Substitutions in a minibinder against a cupin type-2 domain-containing protein

The target is a cupin type-2 domain-containing protein from Hyphomicrobiales.

Target sequence: MFLQCRLPRTLSLSLAVLGTAILTAQPSFAGECPADKMKPDARAMVDYKPVGVTDVTLGSIDLEKQPANIKDRELRFRKLTIEPGGIVPWHSHDDRPALIFVQQGEIVEYASNCVDPIVHKAGDIRPEVHGTSHWWKNLGKETVILYVGDVRRDPHDHNM

Starting minibinder: MPDVEYTEEDLAVLREMIRRNPNNPFPDSPGAKALETMSAEELLAVRDLIKTNPGWAELDRRAA

Predicted structure:
């Protein structure tokens, strides 16, 4: 038994000596922001351009023409491909709810309302709702594939 | 392919991805301590190496 009991007490003194931003960088691996890390305005906008990203609409439904009769909205299904080191730029979900499914790879989300970076892996689903703006980066060596269902109003909205 | 710079926060994320690997038998091993000074390229190579328990032992051996 390696005396795991010493870890929190003895290491806390060592961590206090380090006292750097590295000690506070604790990404979430649950594919969501931990409740105690949710904070409005936790991250400011960054003005990155898209890098190594493709975004293809696979299909859509005009929701006004359906029994639901939701005016000026379409249900859209998309495929995003993000190369190693690729960047999905800052964008808002205030008027565009989305569900993102990670088909392949592992990608990091930096969200406006989360202190921690959020790691998403294959099989994860990320709901995107009002109050979230964010950008994403593929930190790995594998191409990331996302499938995205969203509801958008403006067909000229180039928000990813 | 893109020439994208990794930030300090990006490196912290990569290190934590490695530390949380289920094959890590000892969180304060020489290999775990060596992560603090690795570049992004080195950290990515380590992620591949540690997919197995023998890979983590190899990381410790290299760091010793």
């Amino acid at each position: 038994m390696f005396l795991q009991c010493r870890l929190p007490r003895t290491l806390s003194l060592s961590l206090a000596v380090l006292g750097t931003a590295i000690l506070t960088a604790q990404p979430s691996f649950a594919g969501e922001c931990p409740a105690d890390k949710m904070k409005p305005d936790a991250r400011a906008m960054v003005d990155y351009k898209p890098v190594g990203v493709t975004d293809v609409t696979l299909g859509s439904i005009d929701l006004e023409k359906q029994p639901a009769n939701i005016k000026d909205r379409e249900l859209r299904f998309r495929k995003l491909t993000i190369e190693p080191g690729g960047i999905v730029p800052w964008h808002s979900h205030d008027d565009r709810p989305a569900l993102i499914f990670v088909q392949q790879g592992e990608i990091v989300e930096y969200a406006s309302n989360c202190v921690d970076p959020i790691v998403h892996k294959a099989g994860d689903i990320r709901p995107e709702v009002h109050g979230t703006s964010h950008w994403w980066k593929n930190l790995g060596k594998e191409t990331v594939i996302l499938y995205v269902g969203d509801v958008r109003r403006d067909p000229h909205d180039h928000n990813m | 392919m893109p020439d994208v710079e990794y930030t300090e926060e990006d490196l912290a994320v990569l290190r934590e991805m490695i530390r949380r690997n289920p094959n890590n038998p000892f969180p304060d091993s020489p290999g775990a301590k060596a992560l603090e000074t690795m570049s992004a390229e080195e950290l990515l190579a380590v992620r591949d190496l540690i997919k197995t328990n023998p890979g983590w032992a190899e990381l410790d051996r290299r760091a010793a």

All structures here, and all verdicts on whether binding rises, falls or holds, are computed rather than measured.

Step 1 makes the binder substitution E16A, which according to the structural model increases binding. In helix 1, alanine rests against target P27 and F29 just as glutamate did, so the gain may come from removing a charge beside these nonpolar rings. This design becomes the baseline.

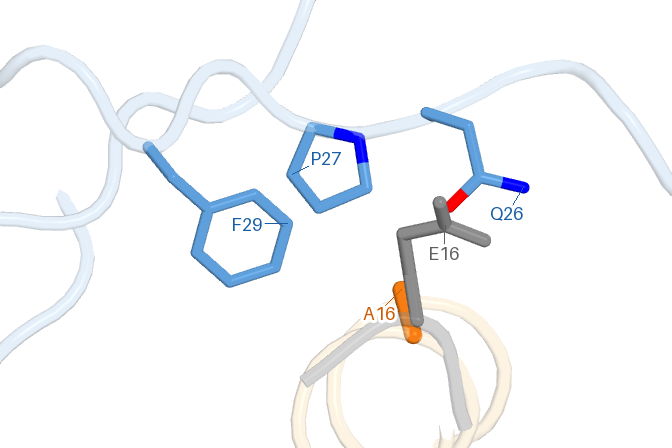
E16A beside target Q26, P27 and F29, with the old side chain gray, the new one orange and target residues blue. The close-ups each come from a single predicted structure, whose polar contacts are dashed; some don't hold up in repeat predictions, and the text doesn't count them.

Step 2 combines D3Q and R47T, and is predicted to outperform the baseline. Neither residue at loop position 3 makes a lasting contact. In helix 3, R47 gives up a salt bridge to target E106, and threonine only grazes target K141. That bridge seems dispensable, but the contacts do not explain the gain. Both substitutions are kept.

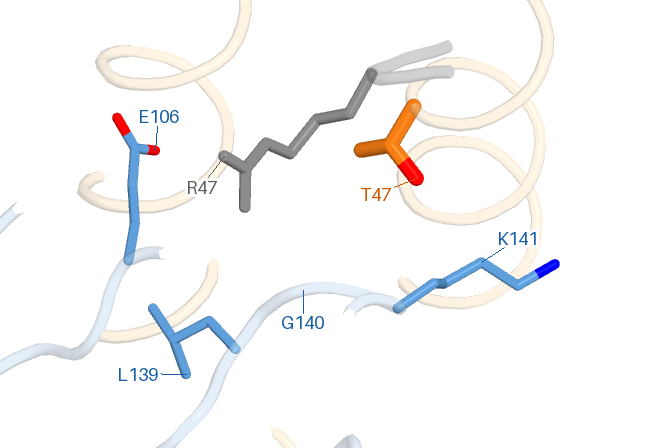
R47T with target E106, L139, G140 and K141.

Step 3, with V4S, E5V and P54E, is classed as enhancing predicted affinity. V4 lay against target G85, whereas serine hydrogen-bonds to the G85 backbone and to target K137 and touches target I87. Position 5 keeps its backbone hydrogen bond to K137, binder Y6 settles against G85 and K137, and position 54 in helix 4 stays off the target. A better anchored N-terminal loop is the likely cause, though no substitution is isolated. All three carry forward.

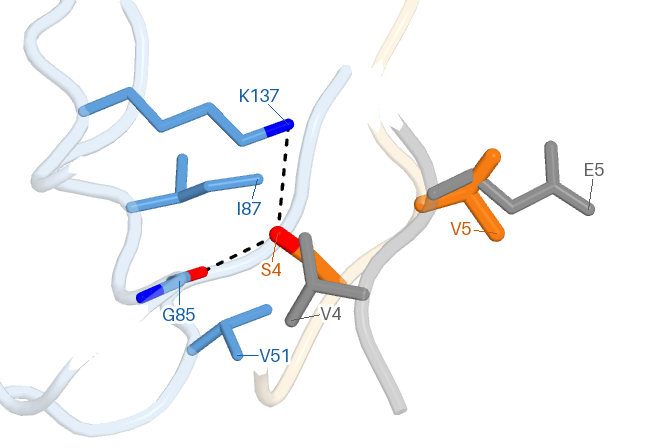
V4S and E5V with target V51, G85, I87 and K137.

Step 4 introduces F26N and N53L, after which computed affinity is greatly reduced. Neither loop position 26 nor position 53 in helix 4 engages the target, before or after, so the effect is presumably indirect. Binder M17 loses target V119, while binder K51 gains a salt bridge to target E142. The baseline stands.

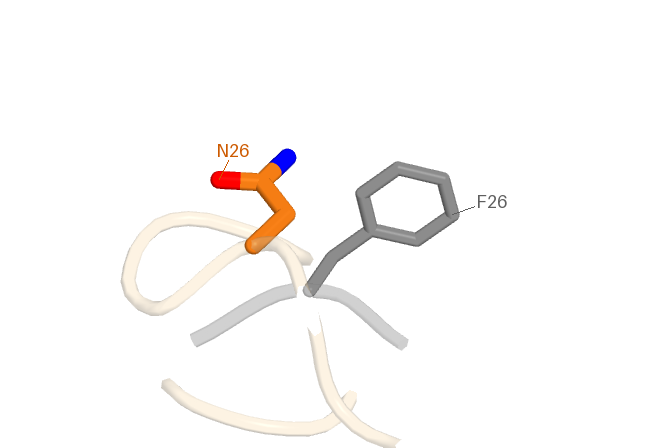
F26N, with no target residue near enough to draw.

Step 5 pairs F26N with I50L, and the model predicts stronger binding. Position 50 in helix 3, like 26, has no stable target contact, but binder R20 gains a salt bridge to target E106. Since steps 4 and 5 share F26N, their difference points to the partner substitutions. F26N and I50L join the baseline.

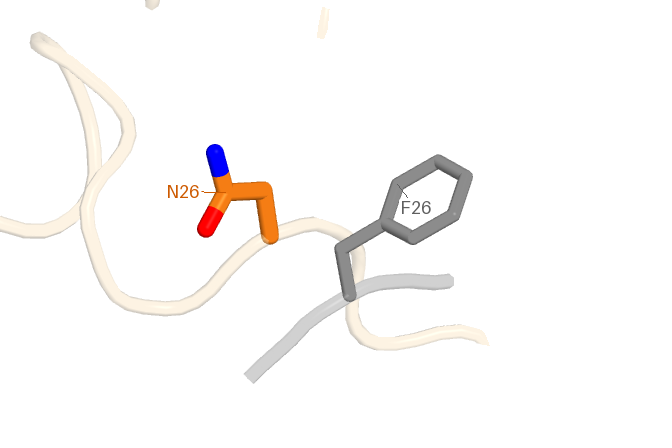
F26N, with no target residue in drawing range.

Step 6 tries L44Q, and the baseline is expected to remain the better binder. Leucine in helix 3 lies against target G140 and K141. Glutamine keeps those contacts and adds hydrogen bonds to the backbone of target L139 and G140, but a backbone hydrogen bond the baseline has acquired between binder Q3 and target P84 disappears. The new bonds may not repay the cost of taking an amide out of water.

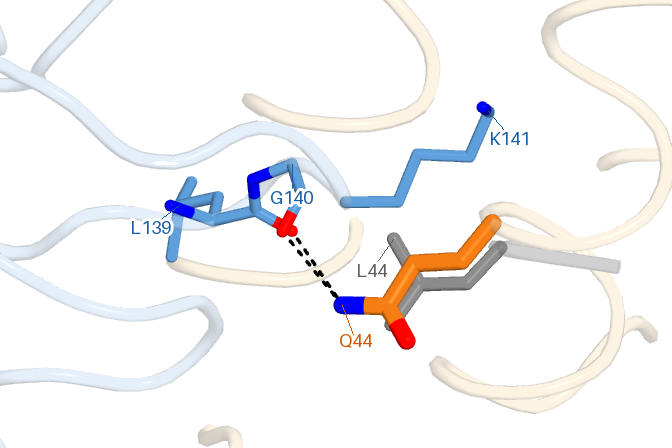
L44Q with target L139, G140 and K141.

Step 7, with Q3V and Y6L, counts as strongly reducing predicted affinity. The tyrosine covers target G85, K137 and L139 and hydrogen-bonds to the backbone of target N138 and L139, while leucine merely brushes K137 and L139. Position 3 loses its backbone bond, the binder shifts, and binder S4 and R20 lose their links to target K137 and E106. Removal of an aromatic anchor is a plausible cause, and neither substitution is kept.

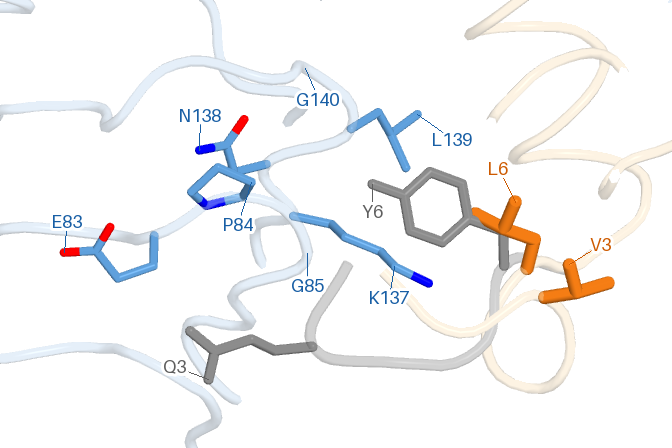
Y6L and Q3V with target P84, G85, K137, N138 and L139.

Step 8 makes R15W and A16N in helix 1, and modelled affinity falls sharply. Position 15 has no persistent contact either way. Asparagine still meets target P27 and F29, but binder R20 loses its bridge to target E106. A polar amide may suit this patch poorly, although the tryptophan could also contribute. Both are dropped.

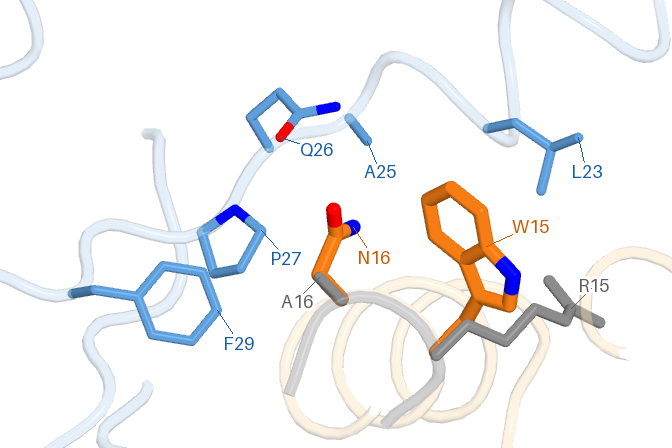
A16N and R15W with target L23, A25, Q26, P27 and F29.

Step 9 combines S4V and Y6F, which in the structural model greatly decrease binding. Valine touches target G85 without serine's hydrogen bonds. Phenylalanine stays against target K137 and L139 but cannot make tyrosine's bonds to the target backbone. Packing alone seems insufficient for this loop, though the two hydroxyls are not tested separately. The baseline stays.

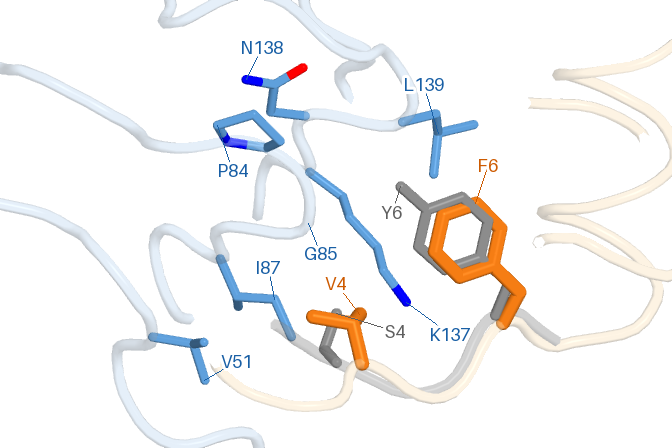
Y6F and S4V with target G85, I87, K137, N138 and L139.

Step 10 brings E8D, A16L and R20P into helix 1, leaving the baseline the far better predicted binder. Position 8 remains off the target, and leucine keeps alanine's partners. Proline loses both arginine's contact with target F29 and its bridge to target E106. Lacking a backbone NH, it may also distort the helix, making it the likeliest culprit.

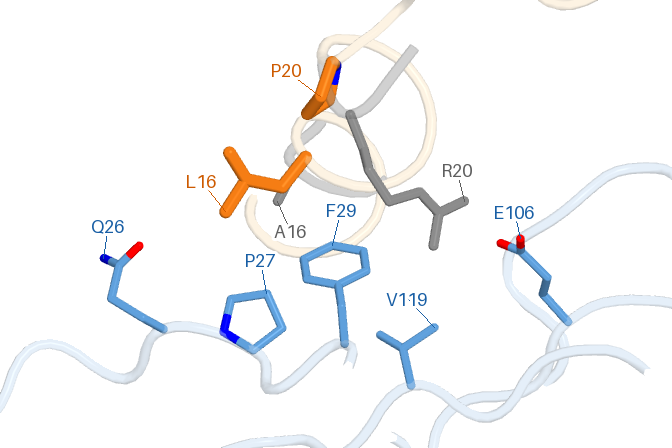
A16L and R20P with target P27, F29, E106 and V119.

Step 11, L44Y, is classed as lowering computed affinity. Tyrosine keeps target K141 and reaches target P84 but gives up target G140. The ring may be too bulky to sit where leucine does, and L44 is retained.

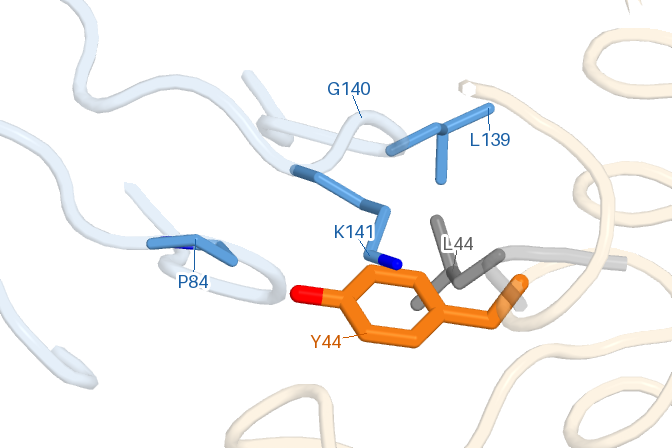
L44Y with target P84, L139, G140 and K141.

Step 12 applies L14I, M17R and L43A, after which predicted affinity is much lower. In helix 1, methionine lay against target F29, E106 and V119. Arginine keeps F29, bridges to E106 and bonds to the backbone of target L139, but leaves V119. Isoleucine barely reaches L139, which L14 packed against, and position 43 stays out of contact. The binder shifts and its N-terminal loop loses contacts, suggesting that new polar bonds do not replace the nonpolar fit. None is kept.

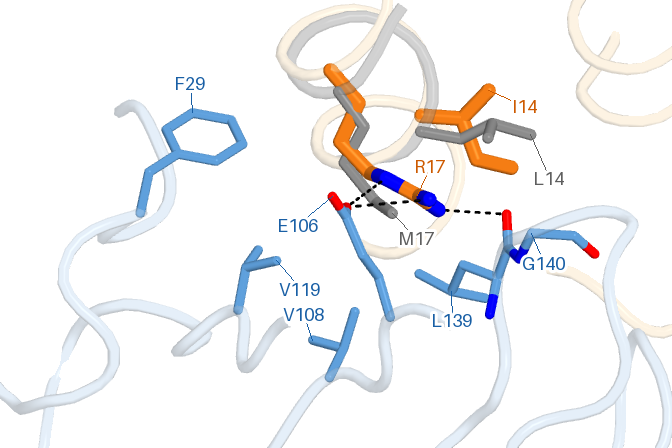
M17R and L14I with target F29, E106, V108, V119 and L139.

Step 13 tests L44K, which the model predicts to weaken binding. Lysine still lies along target G140 and K141, probably paying for a positive charge beside K141. Binder D48 also comes close to the like-charged target E142, and binder Q3 loses its backbone bond. Leucine stays.

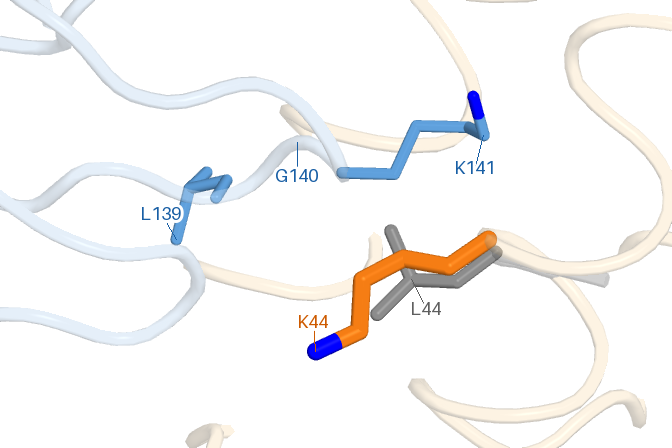
L44K with target L139, G140 and K141.

Step 14 makes S4P, V5I and D48R, and the baseline is expected to bind far better. Proline touches target G85 but loses serine's hydrogen bonds, and binder Y6 lifts off target G85 and K137, although position 5 keeps its backbone bond. In helix 3, arginine abolishes the salt bridge from D48 to target K141. The loop changes or the charge reversal could each account for the drop.

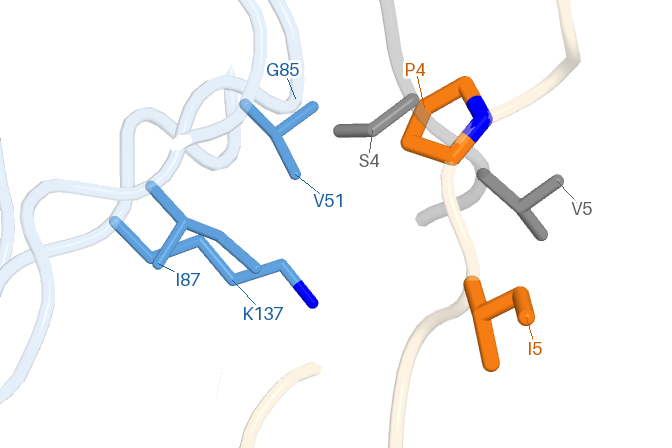
S4P and V5I with target V51, G85, I87 and K137.

Step 15, with V5E, A16E and T47R, rates as strongly reducing modelled affinity. All three restore starting residues. Position 5 keeps its backbone bond, a charge returns beside target P27 and F29, and R47 regains its bridge to target E106. Binder Q3 loses its bond and binder Y6 some packing. The result agrees with steps 1 to 3, and the reversions are discarded.

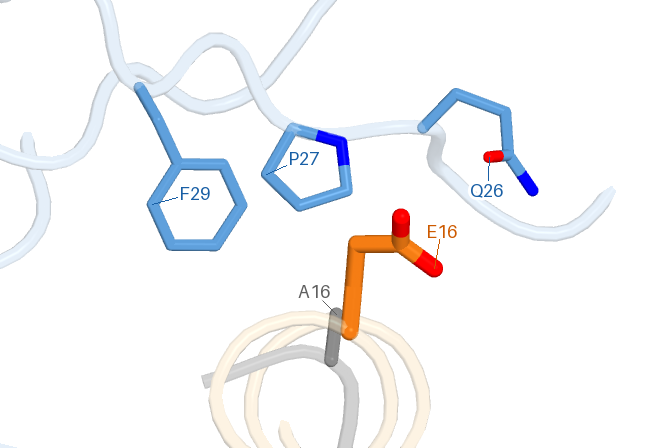
A16E with target Q26, P27 and F29.

Step 16 pairs Y6F with L44A, and computed affinity drops steeply. Phenylalanine again lacks the bonds to the backbone of target N138 and L139, while alanine loses target G140 and scarcely reaches target K141. Binder Q3, S4 and D48 each lose a polar contact too. Either truncation may loosen the interface, and neither is adopted.

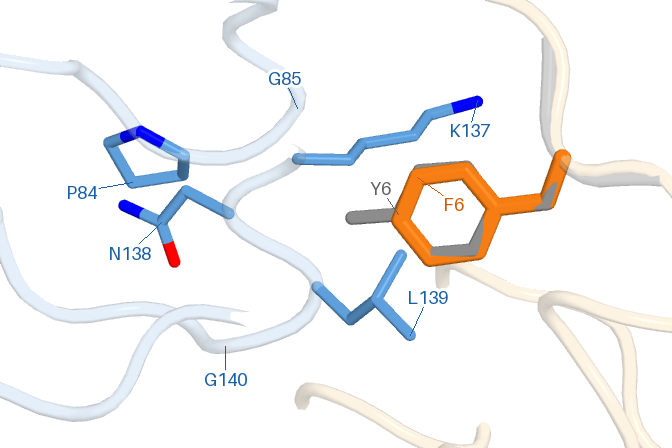
Y6F with target G85, K137, N138 and L139.

Step 17 tries A16I, which according to the model leaves binding about the same. Isoleucine contacts target P27 and F29 as alanine does, while binder M17 picks up target V108 and binder T47 settles on target K141. Extra nonpolar bulk appears tolerated without benefit, so A16 stays.

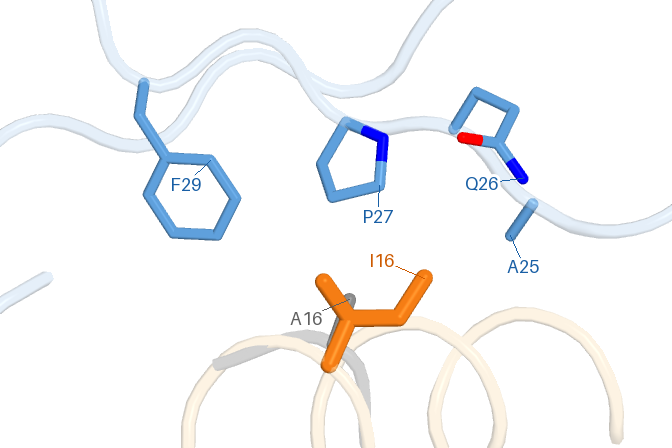
A16I with target A25, Q26, P27 and F29.

The best design is the one from step 5, which carries D3Q, V4S, E5V, E16A, F26N, R47T, I50L and P54E. It is predicted to bind far better than the starting design, with a confidently modelled interface.

Final sequence: MPQSVYTEEDLAVLRAMIRRNPNNPNPDSPGAKALETMSAEELLAVTDLLKTNEGWAELDRRAA

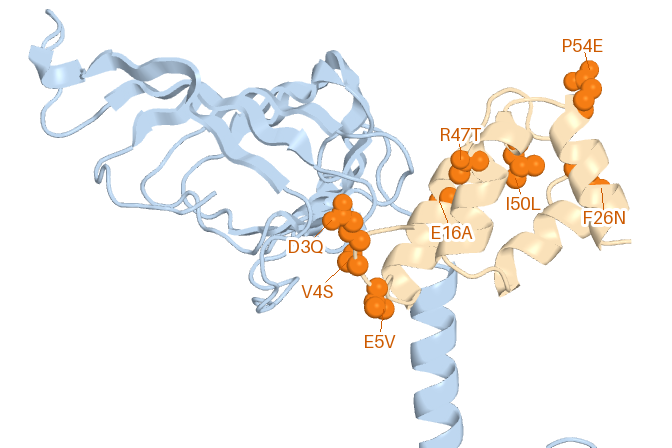
The final complex, with the target pale blue, the binder pale orange and side chains that differ from the start as orange spheres.

The predictions favor a binder whose N-terminal loop hydrogen-bonds to target P84, G85 and K137 to L139, using the backbone at positions 3 and 5 and the hydroxyl-bearing S4 and Y6. In helix 1, they favor nonpolar V13, L14 and M17, with alanine or isoleucine at 16, over the patch formed by target P27, F29, V108, P117, V119 and L139. At position 44, leucine is preferred to glutamine, tyrosine or lysine. Salt bridges run from binder E9, D10, R20 and D48 to target R43, K137, E106 and K141, respectively. E9, D10 and V13 are never varied, so their roles rest on modelled contacts alone.

The predictions disfavor designs that remove the loop hydroxyls, put polar or charged residues at 16 or 17, place proline at 4 or 20, or reverse the charge at 48, though most of this evidence comes from combined substitutions. An added hydrogen bond or salt bridge does not by itself ensure better predicted binding.